Mutating a nanobody against a lactococcin 972 family bacteriocin

The target was a lactococcin 972 family bacteriocin from Globicatella, possibly a single domain of it: MLASPMIVYAATQYVDGGTWNYGVCHTMNCGYSDYLHPTQYHSSTVIHPTKGSNYAEAYAGYWAQAKVYNIPPTGMSYYYNVY

The starting nanobody was: QVQLVESGGGLVQPGGSLRLSCAASGFSDDSITLIEMGWFRQAPGQGLEAVAAINWKDGSTYYADSVKGRFTISRDNSKNTLYLQMNSLRAEDTAVYYCAALFLYDDGYYYATDYWGQGTLVTVSS

A model of the two together, with the target as the first chain:
């Protein structure tokens, strides 16, 4: 009730006026980077060093959601941007 | 450069104990924040499983149901070292155990990266 179970290698950060959720999927087979800015155009990116990357953009108020699937989530990098 | 070095694996009989260590280094810059460390394992022919983790700021912990009551995660903040005390070991605990850490970078913009060690083998067998 008071504390959610910690999702392994997942974090929520409140940065640059938006909400950034990133980390390893519960299934341990993907990494994700999701960002929502309420008033500005924005994007989110996740990069695996050898298995690929994904990128999403969104208008204010919508989630930009990026995932890299079917890859053990090792050595991942997670980004967001606000424009 | 961030490095994670695991140690403490080996061969042990069922019911025995082992203590794994993971020393983290290469991040003394105040623009780099250690968010979380944890232990993961992979048995032969199986997928990766999260075993235990600890949030570095608030100390909250996670344990997989299969290890609750038998394994204890702990840390030494002064040495940036993560531990896993494994008691009442079973054959099913046989796996390569990986240490992993999640870092947040503030370099005028924020980004995050995880790092994984090379693993240490734990074998539980008669």
């Amino acid at each position: 009730m008071l504390a959610s179970p910690m999702i392994v290698y997942a974090a929520t950060q409140y940065v640059d006026g938006g909400t950034w959720n990133y980390g390893v999927c519960h299934t341990m087979n993907c990494g994700y980077s999701d960002y929502l800015h309420p008033t500005q155009y924005h994007s989110s990116t996740v990069i695996h060093p050898t298995k690929g990357s994904n990128y999403a953009e969104a208008y204010a108020g919508y989630w930009a959601q990026a995932k890299v699937y079917n890859i053990p989530p090792t050595g991942m990098s997670y980004y967001y941007n606000v424009y | 450069q961030v490095q994670l070095v695991e140690s403490g694996g080996g061969l042990v009989q069922p019911g025995g104990s082992l203590r794994l260590s993971c020393a983290a280094s290469g991040f003394s810059d105040d623009s780099i924040t250690l968010i979380e460390m944890g232990w993961f394992r992979q048995a032969p022919g199986q997928g990766l499983e999260a075993v235990a983790a600890i949030n570095w700021k608030d100390g909250s912990t996670y344990y997989a149901d299969s290890v609750k009551g038998r394994f204890t995660i702990s840390r030494d903040n002064s040495k940036n070292t993560l531990y896993l005390q494994m008691n009442s070991l079973r054959a099913e605990d046989t796996a390569v155990y990986y240490c992993a850490a999640l870092f947040l970078y503030d370099d005028g913009y924020y980004y995050a990266t995880d790092y994984w060690g090379q693993g240490t083998l734990v074998t539980v067998s008669s």

The site combined the target's strands around W20, Y22 and Y78 to Y80 with its loops around Y9 and P73 to M76. The binder's CDR3 lay along this surface, pairing its backbone with target M76 and Y78, while its framework covered target V8, Y9 and M28. Numbering is sequential along each chain and follows no antibody scheme. All structures and outcomes here were computed, and none was checked by experiment.

Trial 1 made L104F in CDR3, which ranked better than the starting design. The leucine had rested on target W20; the phenylalanine kept that contact and also reached Q13, probably because a broad ring covers more of this strand surface. The mutation was carried forward.

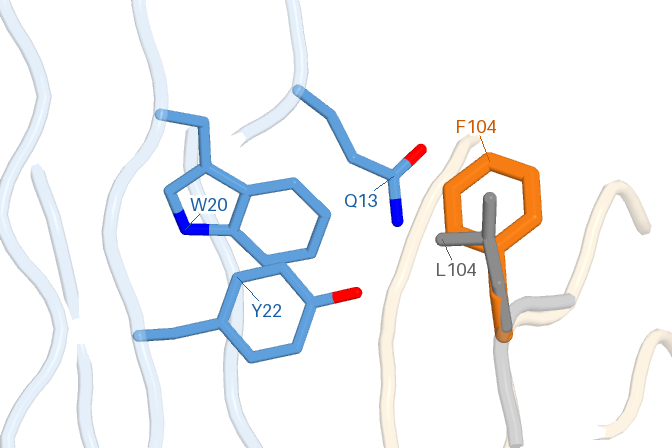
L104F is shown with target Q13, W20 and Y22, with the old side chain gray, the new one orange and target residues blue. Only one of the repeated predictions is pictured each time, with dashes for its possible hydrogen bonds; the text goes by what most predictions agree on, which may be fewer bonds.

Trial 2 added I35E/A100F, and predicted affinity rose. In CDR1, I35 had only grazed target A11, Q13 and Y22, whereas glutamate hydrogen-bonded to Q13 and Y22, whose amide and hydroxyl are natural donors for a carboxylate. In CDR3, F100 retained the alanine's packing against target Y9 and extended to V24. This trial could not divide the credit, and both mutations entered the running best.

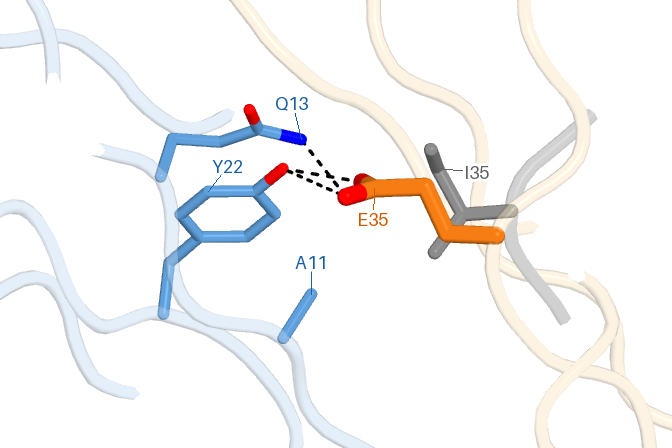
I35E is shown with target A11, Q13 and Y22.

In trial 3, A53I/F104V ranked far worse than the running best. A53 in CDR2 had lain against target Y9, but isoleucine found no lasting partner. V104 gave up target W20 and only brushed Q13 and Y22. The binder moved, and its E35 lost the hydrogen bonds to target Q13 and Y22. Either mutation could have been responsible, and neither was kept.

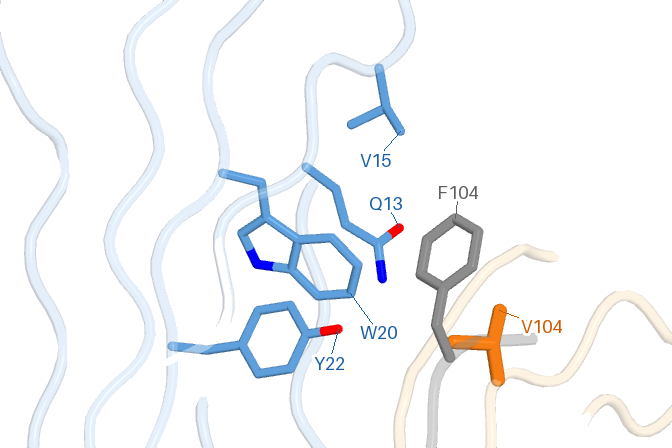
F104V is shown with target Q13, V15, W20 and Y22.

Trial 4, D114I in CDR3, was predicted to destabilize the complex greatly. The aspartate had hydrogen-bonded to target Y78 and the backbone of M76. Isoleucine preserved the main-chain pairing and still packed against those residues, but its side chain cannot accept hydrogen bonds, which was the likely cost.

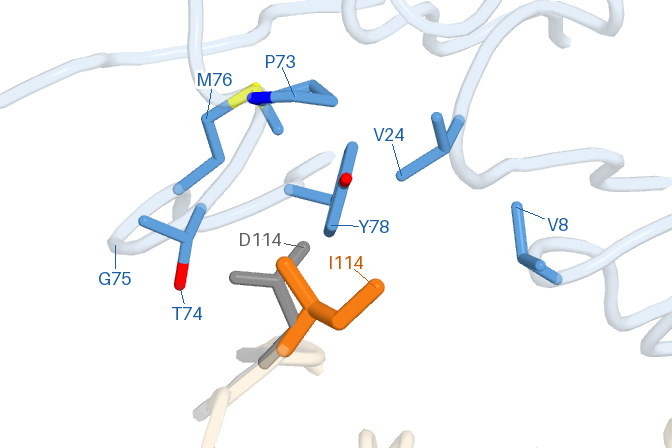
D114I is shown among target residues including G75, M76 and Y78.

L102F, the CDR3 mutation in trial 5, was inferior by the score. Leucine had fitted against target A10, A11 and Y22, while the ring lay against Y9, A10, G23 and Y78. Binder E35 also lost its hydrogen bond to target Y22, suggesting that the extra bulk disturbed the arrangement around that tyrosine. Leucine stayed.

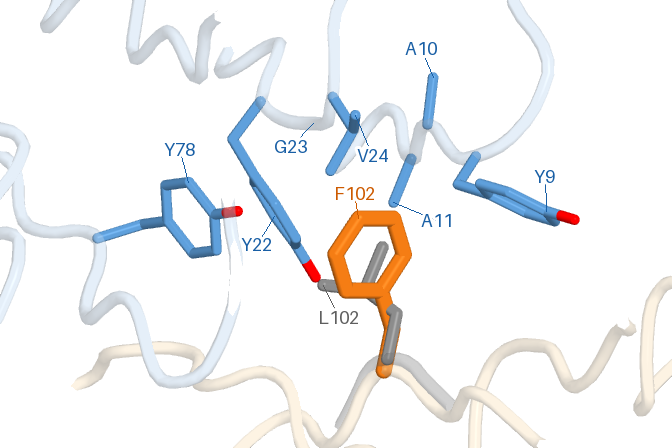
L102F is shown with nearby target residues, including Y9, A10, Y22 and Y78.

Trial 6 tested F104V alone, and predicted affinity fell. The short valine could not reproduce the ring's packing on target Q13 and W20. Binder Y110 picked up contacts with those residues, but binder E35 lost its hydrogen bonds to target Q13 and Y22. Removing the ring was thus harmful by itself, and the larger drop in trial 3 suggested that A53I had added to the damage.

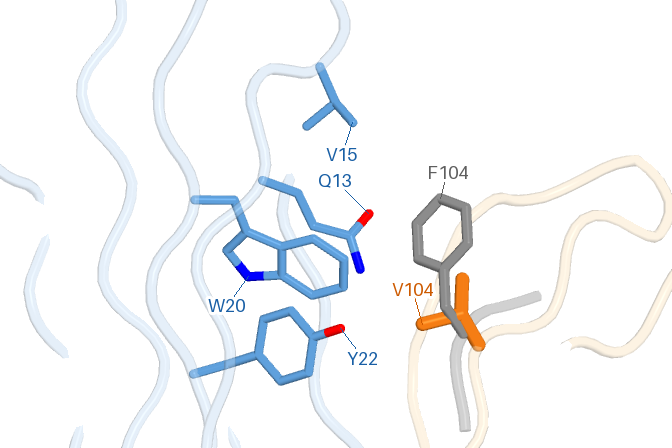
F104V is shown beside target Q13, V15, W20 and Y22.

Trial 7 introduced Y109E in CDR3 and was superior by the score. The tyrosine had made only glancing contact with target Y79, and the glutamate had no consistent partner. Elsewhere, the framework contacts changed: binder F40 exchanged target M28 for V24, binder A50 exchanged Y9 for H26, and binder L48 met P73. The local contacts did not explain the gain, though this rearrangement may have contributed. Y109E joined the running best.

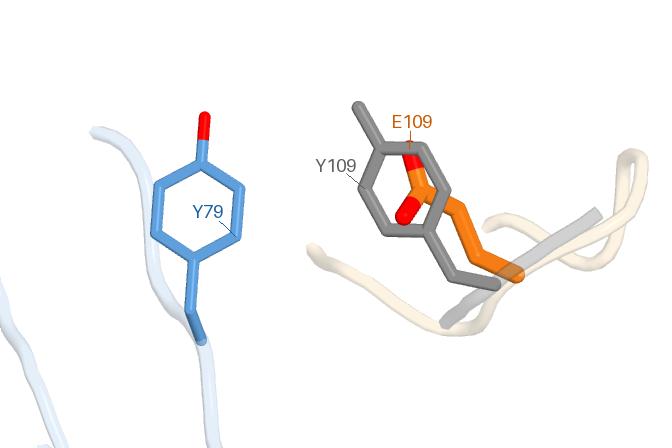
Y109E is shown with target Y79.

With Y110Q in trial 8, predicted affinity was essentially unchanged. Glutamine lay against target V15 and Y80, as the CDR3 tyrosine had, and added a hydrogen bond to Y80. The ring therefore seemed dispensable, but the new bond brought no net benefit, and the running best kept Y110.

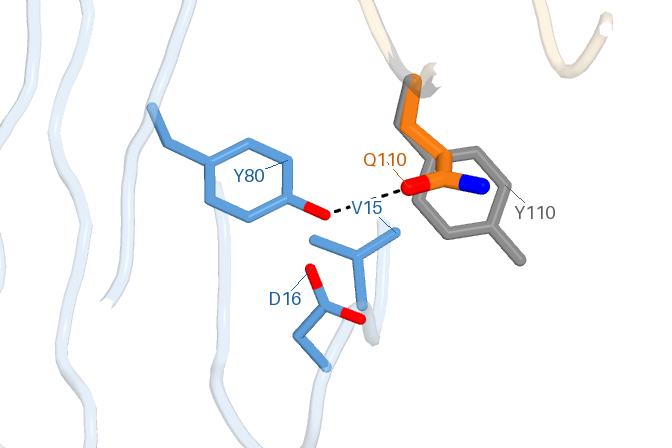
Y110Q is shown with target V15, D16 and Y80.

Trial 9 restored the original CDR1 residue with E35I, which was expected to reduce affinity. The hydrogen bonds to target Q13 and Y22 disappeared, isoleucine scarcely reached A11 and Y22, and the binder settled differently. This isolated one of the mutations from trial 2 and showed that the glutamate contributed in its own right, presumably through its polar contacts. E35 was retained.

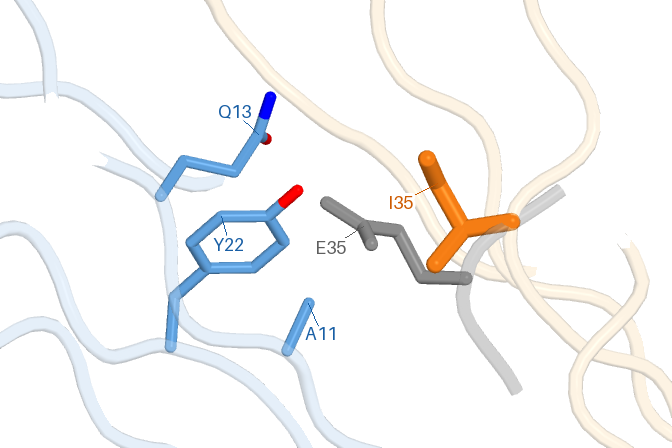
E35I is shown with target A11, Q13 and Y22.

A112V, in trial 10, ranked far worse. This CDR3 alanine had nestled against target Y22 and Y78 while its backbone paired with that of Y78. With valine, the binder could not be placed reliably, so there were no new contacts to interpret. A branched side chain may simply not fit where the backbones come so close.

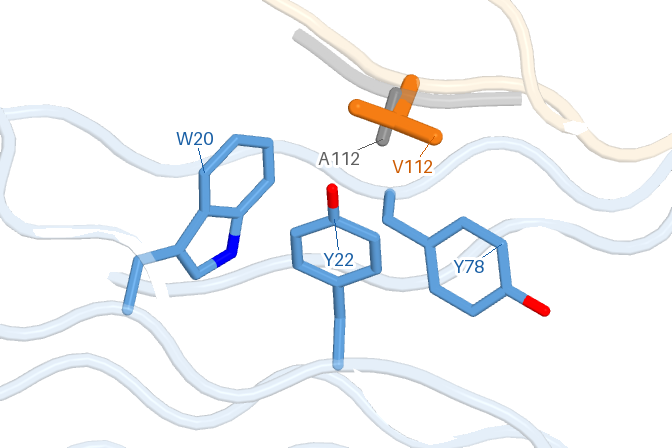
A112V is shown with target W20, Y22 and Y78.

Trial 11 made T113W at the next CDR3 position, and predicted affinity fell sharply. Threonine had only skimmed target M76, S77 and Y78. Tryptophan packed against G75 and S77, but binder E35 lost its bond to target Y22, and binder F40 and A50 left target V24 and H26. Accommodating the indole apparently cost more across the interface than it gained locally.

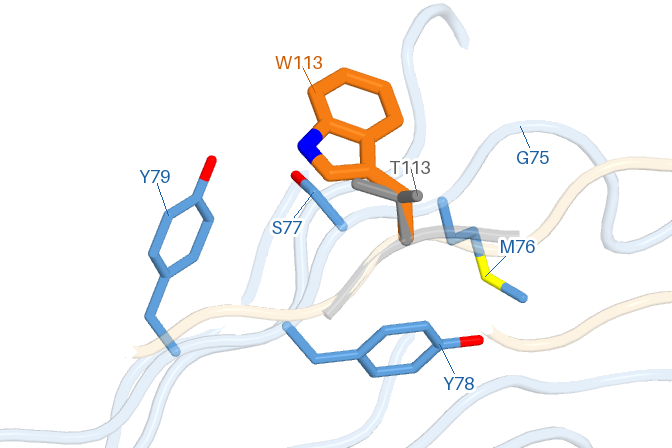
T113W is shown with target G75, M76, S77, Y78 and Y79.

Trial 12 combined N55Y/D114F and was far inferior by the score. In CDR2, N55 had been in marginal contact with target Y9 and A10, and tyrosine made no persistent contact. F114 packed against target V24, P73 and Y78 and kept the backbone pairing, but the aspartate's side-chain hydrogen bonds were gone and the binder shifted. That loss resembled trial 4, although an effect of N55Y could not be excluded.

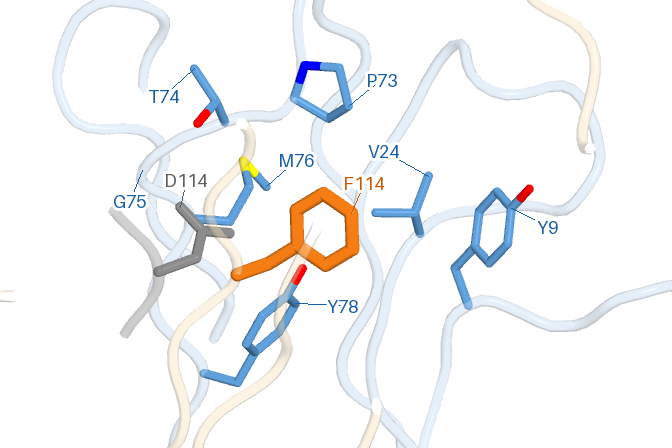
D114F is shown among target residues including V24, P73, M76 and Y78.

In trial 13, D114A was expected to reduce affinity substantially. Alanine paired through its backbone with target G75 and M76 and touched Y78, but it could not replace the carboxylate's bonds to M76 and Y78, and the binder was displaced. Since a small residue also fared badly, crowding alone was unlikely to explain the results at this position.

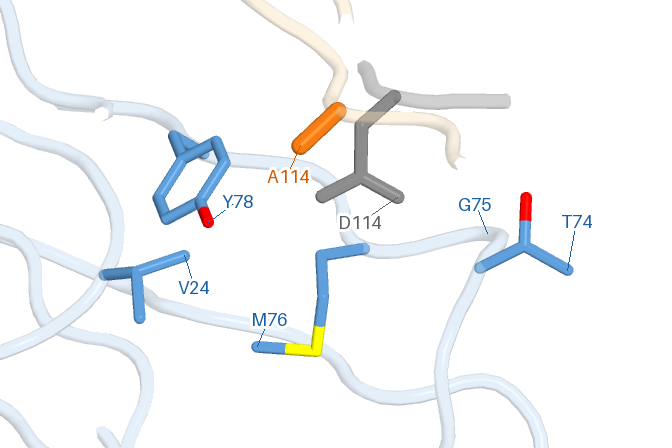
D114A is shown with target V24, T74, G75, M76 and Y78.

Trial 14, A112W, was predicted to destabilize the complex severely. Alanine's close fit against target Y22 and Y78 gave way to a model with no trustworthy binding orientation. Together with the valine result, this suggested room for little more than a methyl group.

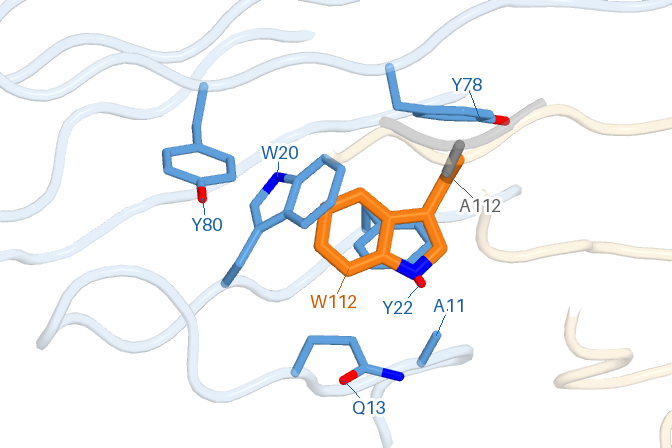
A112W, laid onto the earlier design's pose, is shown with target residues including W20, Y22 and Y78.

E35Y ranked far worse in trial 15. Tyrosine lay against target A11 and Q13 without forming the glutamate's hydrogen bonds to Q13 and Y22. The binder changed position, and its A50 and Y62 lost contact with target H26. A hydroxyl on a bulky, rigid ring appeared to be a poor substitute for a carboxylate on a flexible chain.

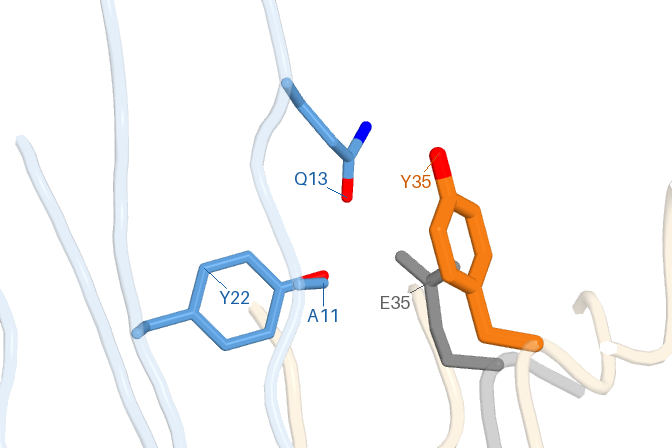
E35Y is shown with target A11, Q13 and Y22.

Trial 16 made D114M, and predicted affinity fell steeply. Methionine packed against target V24 and Y78 and paired through its backbone with G75 and M76. Like the other replacements here, it lacked the aspartate's side-chain bonds to M76 and Y78, and even flexible hydrophobic packing apparently could not compensate.

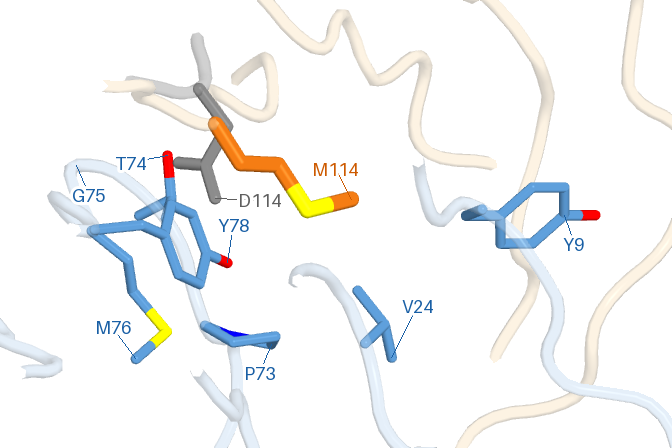
D114M is shown among target residues including V24, G75, M76 and Y78.

The best design overall came from trial 7. It carried I35E/A100F/L104F/Y109E, ranked far better than the start and had a confidently predicted interface.

Its sequence was: QVQLVESGGGLVQPGGSLRLSCAASGFSDDSITLEEMGWFRQAPGQGLEAVAAINWKDGSTYYADSVKGRFTISRDNSKNTLYLQMNSLRAEDTAVYYCFALFFYDDGEYYATDYWGQGTLVTVSS

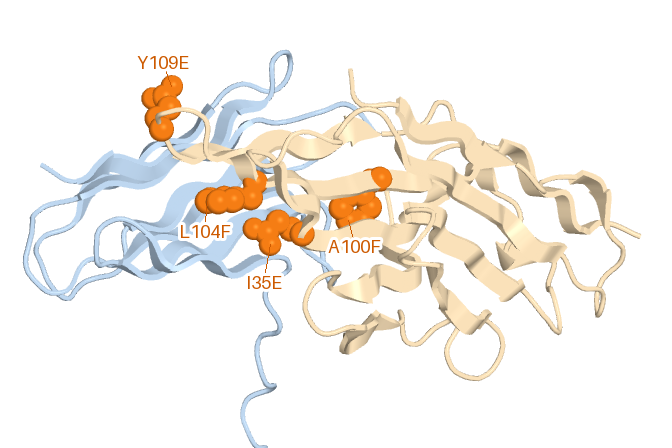
The whole final complex is shown with the target pale blue, the binder pale orange and the side chains of I35E/A100F/L104F/Y109E as orange spheres.

Against this target, the predictions favored a CDR3 that paired its backbone with target M76 and Y78, with a tiny alanine at binder position 112 and a hydrogen-bonding aspartate at 114. They also favored glutamate at 35 to engage target Q13 and Y22, phenylalanine at 104 to cover target Q13, V15 and W20, and leucine at 102 against target Y22. Around this core, binder E36, A50 and Y62 met target H26, binder F40 met V24, and binder L48, Y98 and W116 gathered around P73. Binder position 110 accepted tyrosine or glutamine, and 109 did better with glutamate despite having no stable contact. F100 was retained but never tested alone.

The changes to avoid in the binder, by these predictions, were added bulk at 102, 112 or 113, a short valine at 104, and hydrophobic or aromatic replacements for the acids at 35 and 114. At those acidic positions, no packing that was tried made up for the modelled hydrogen bonds.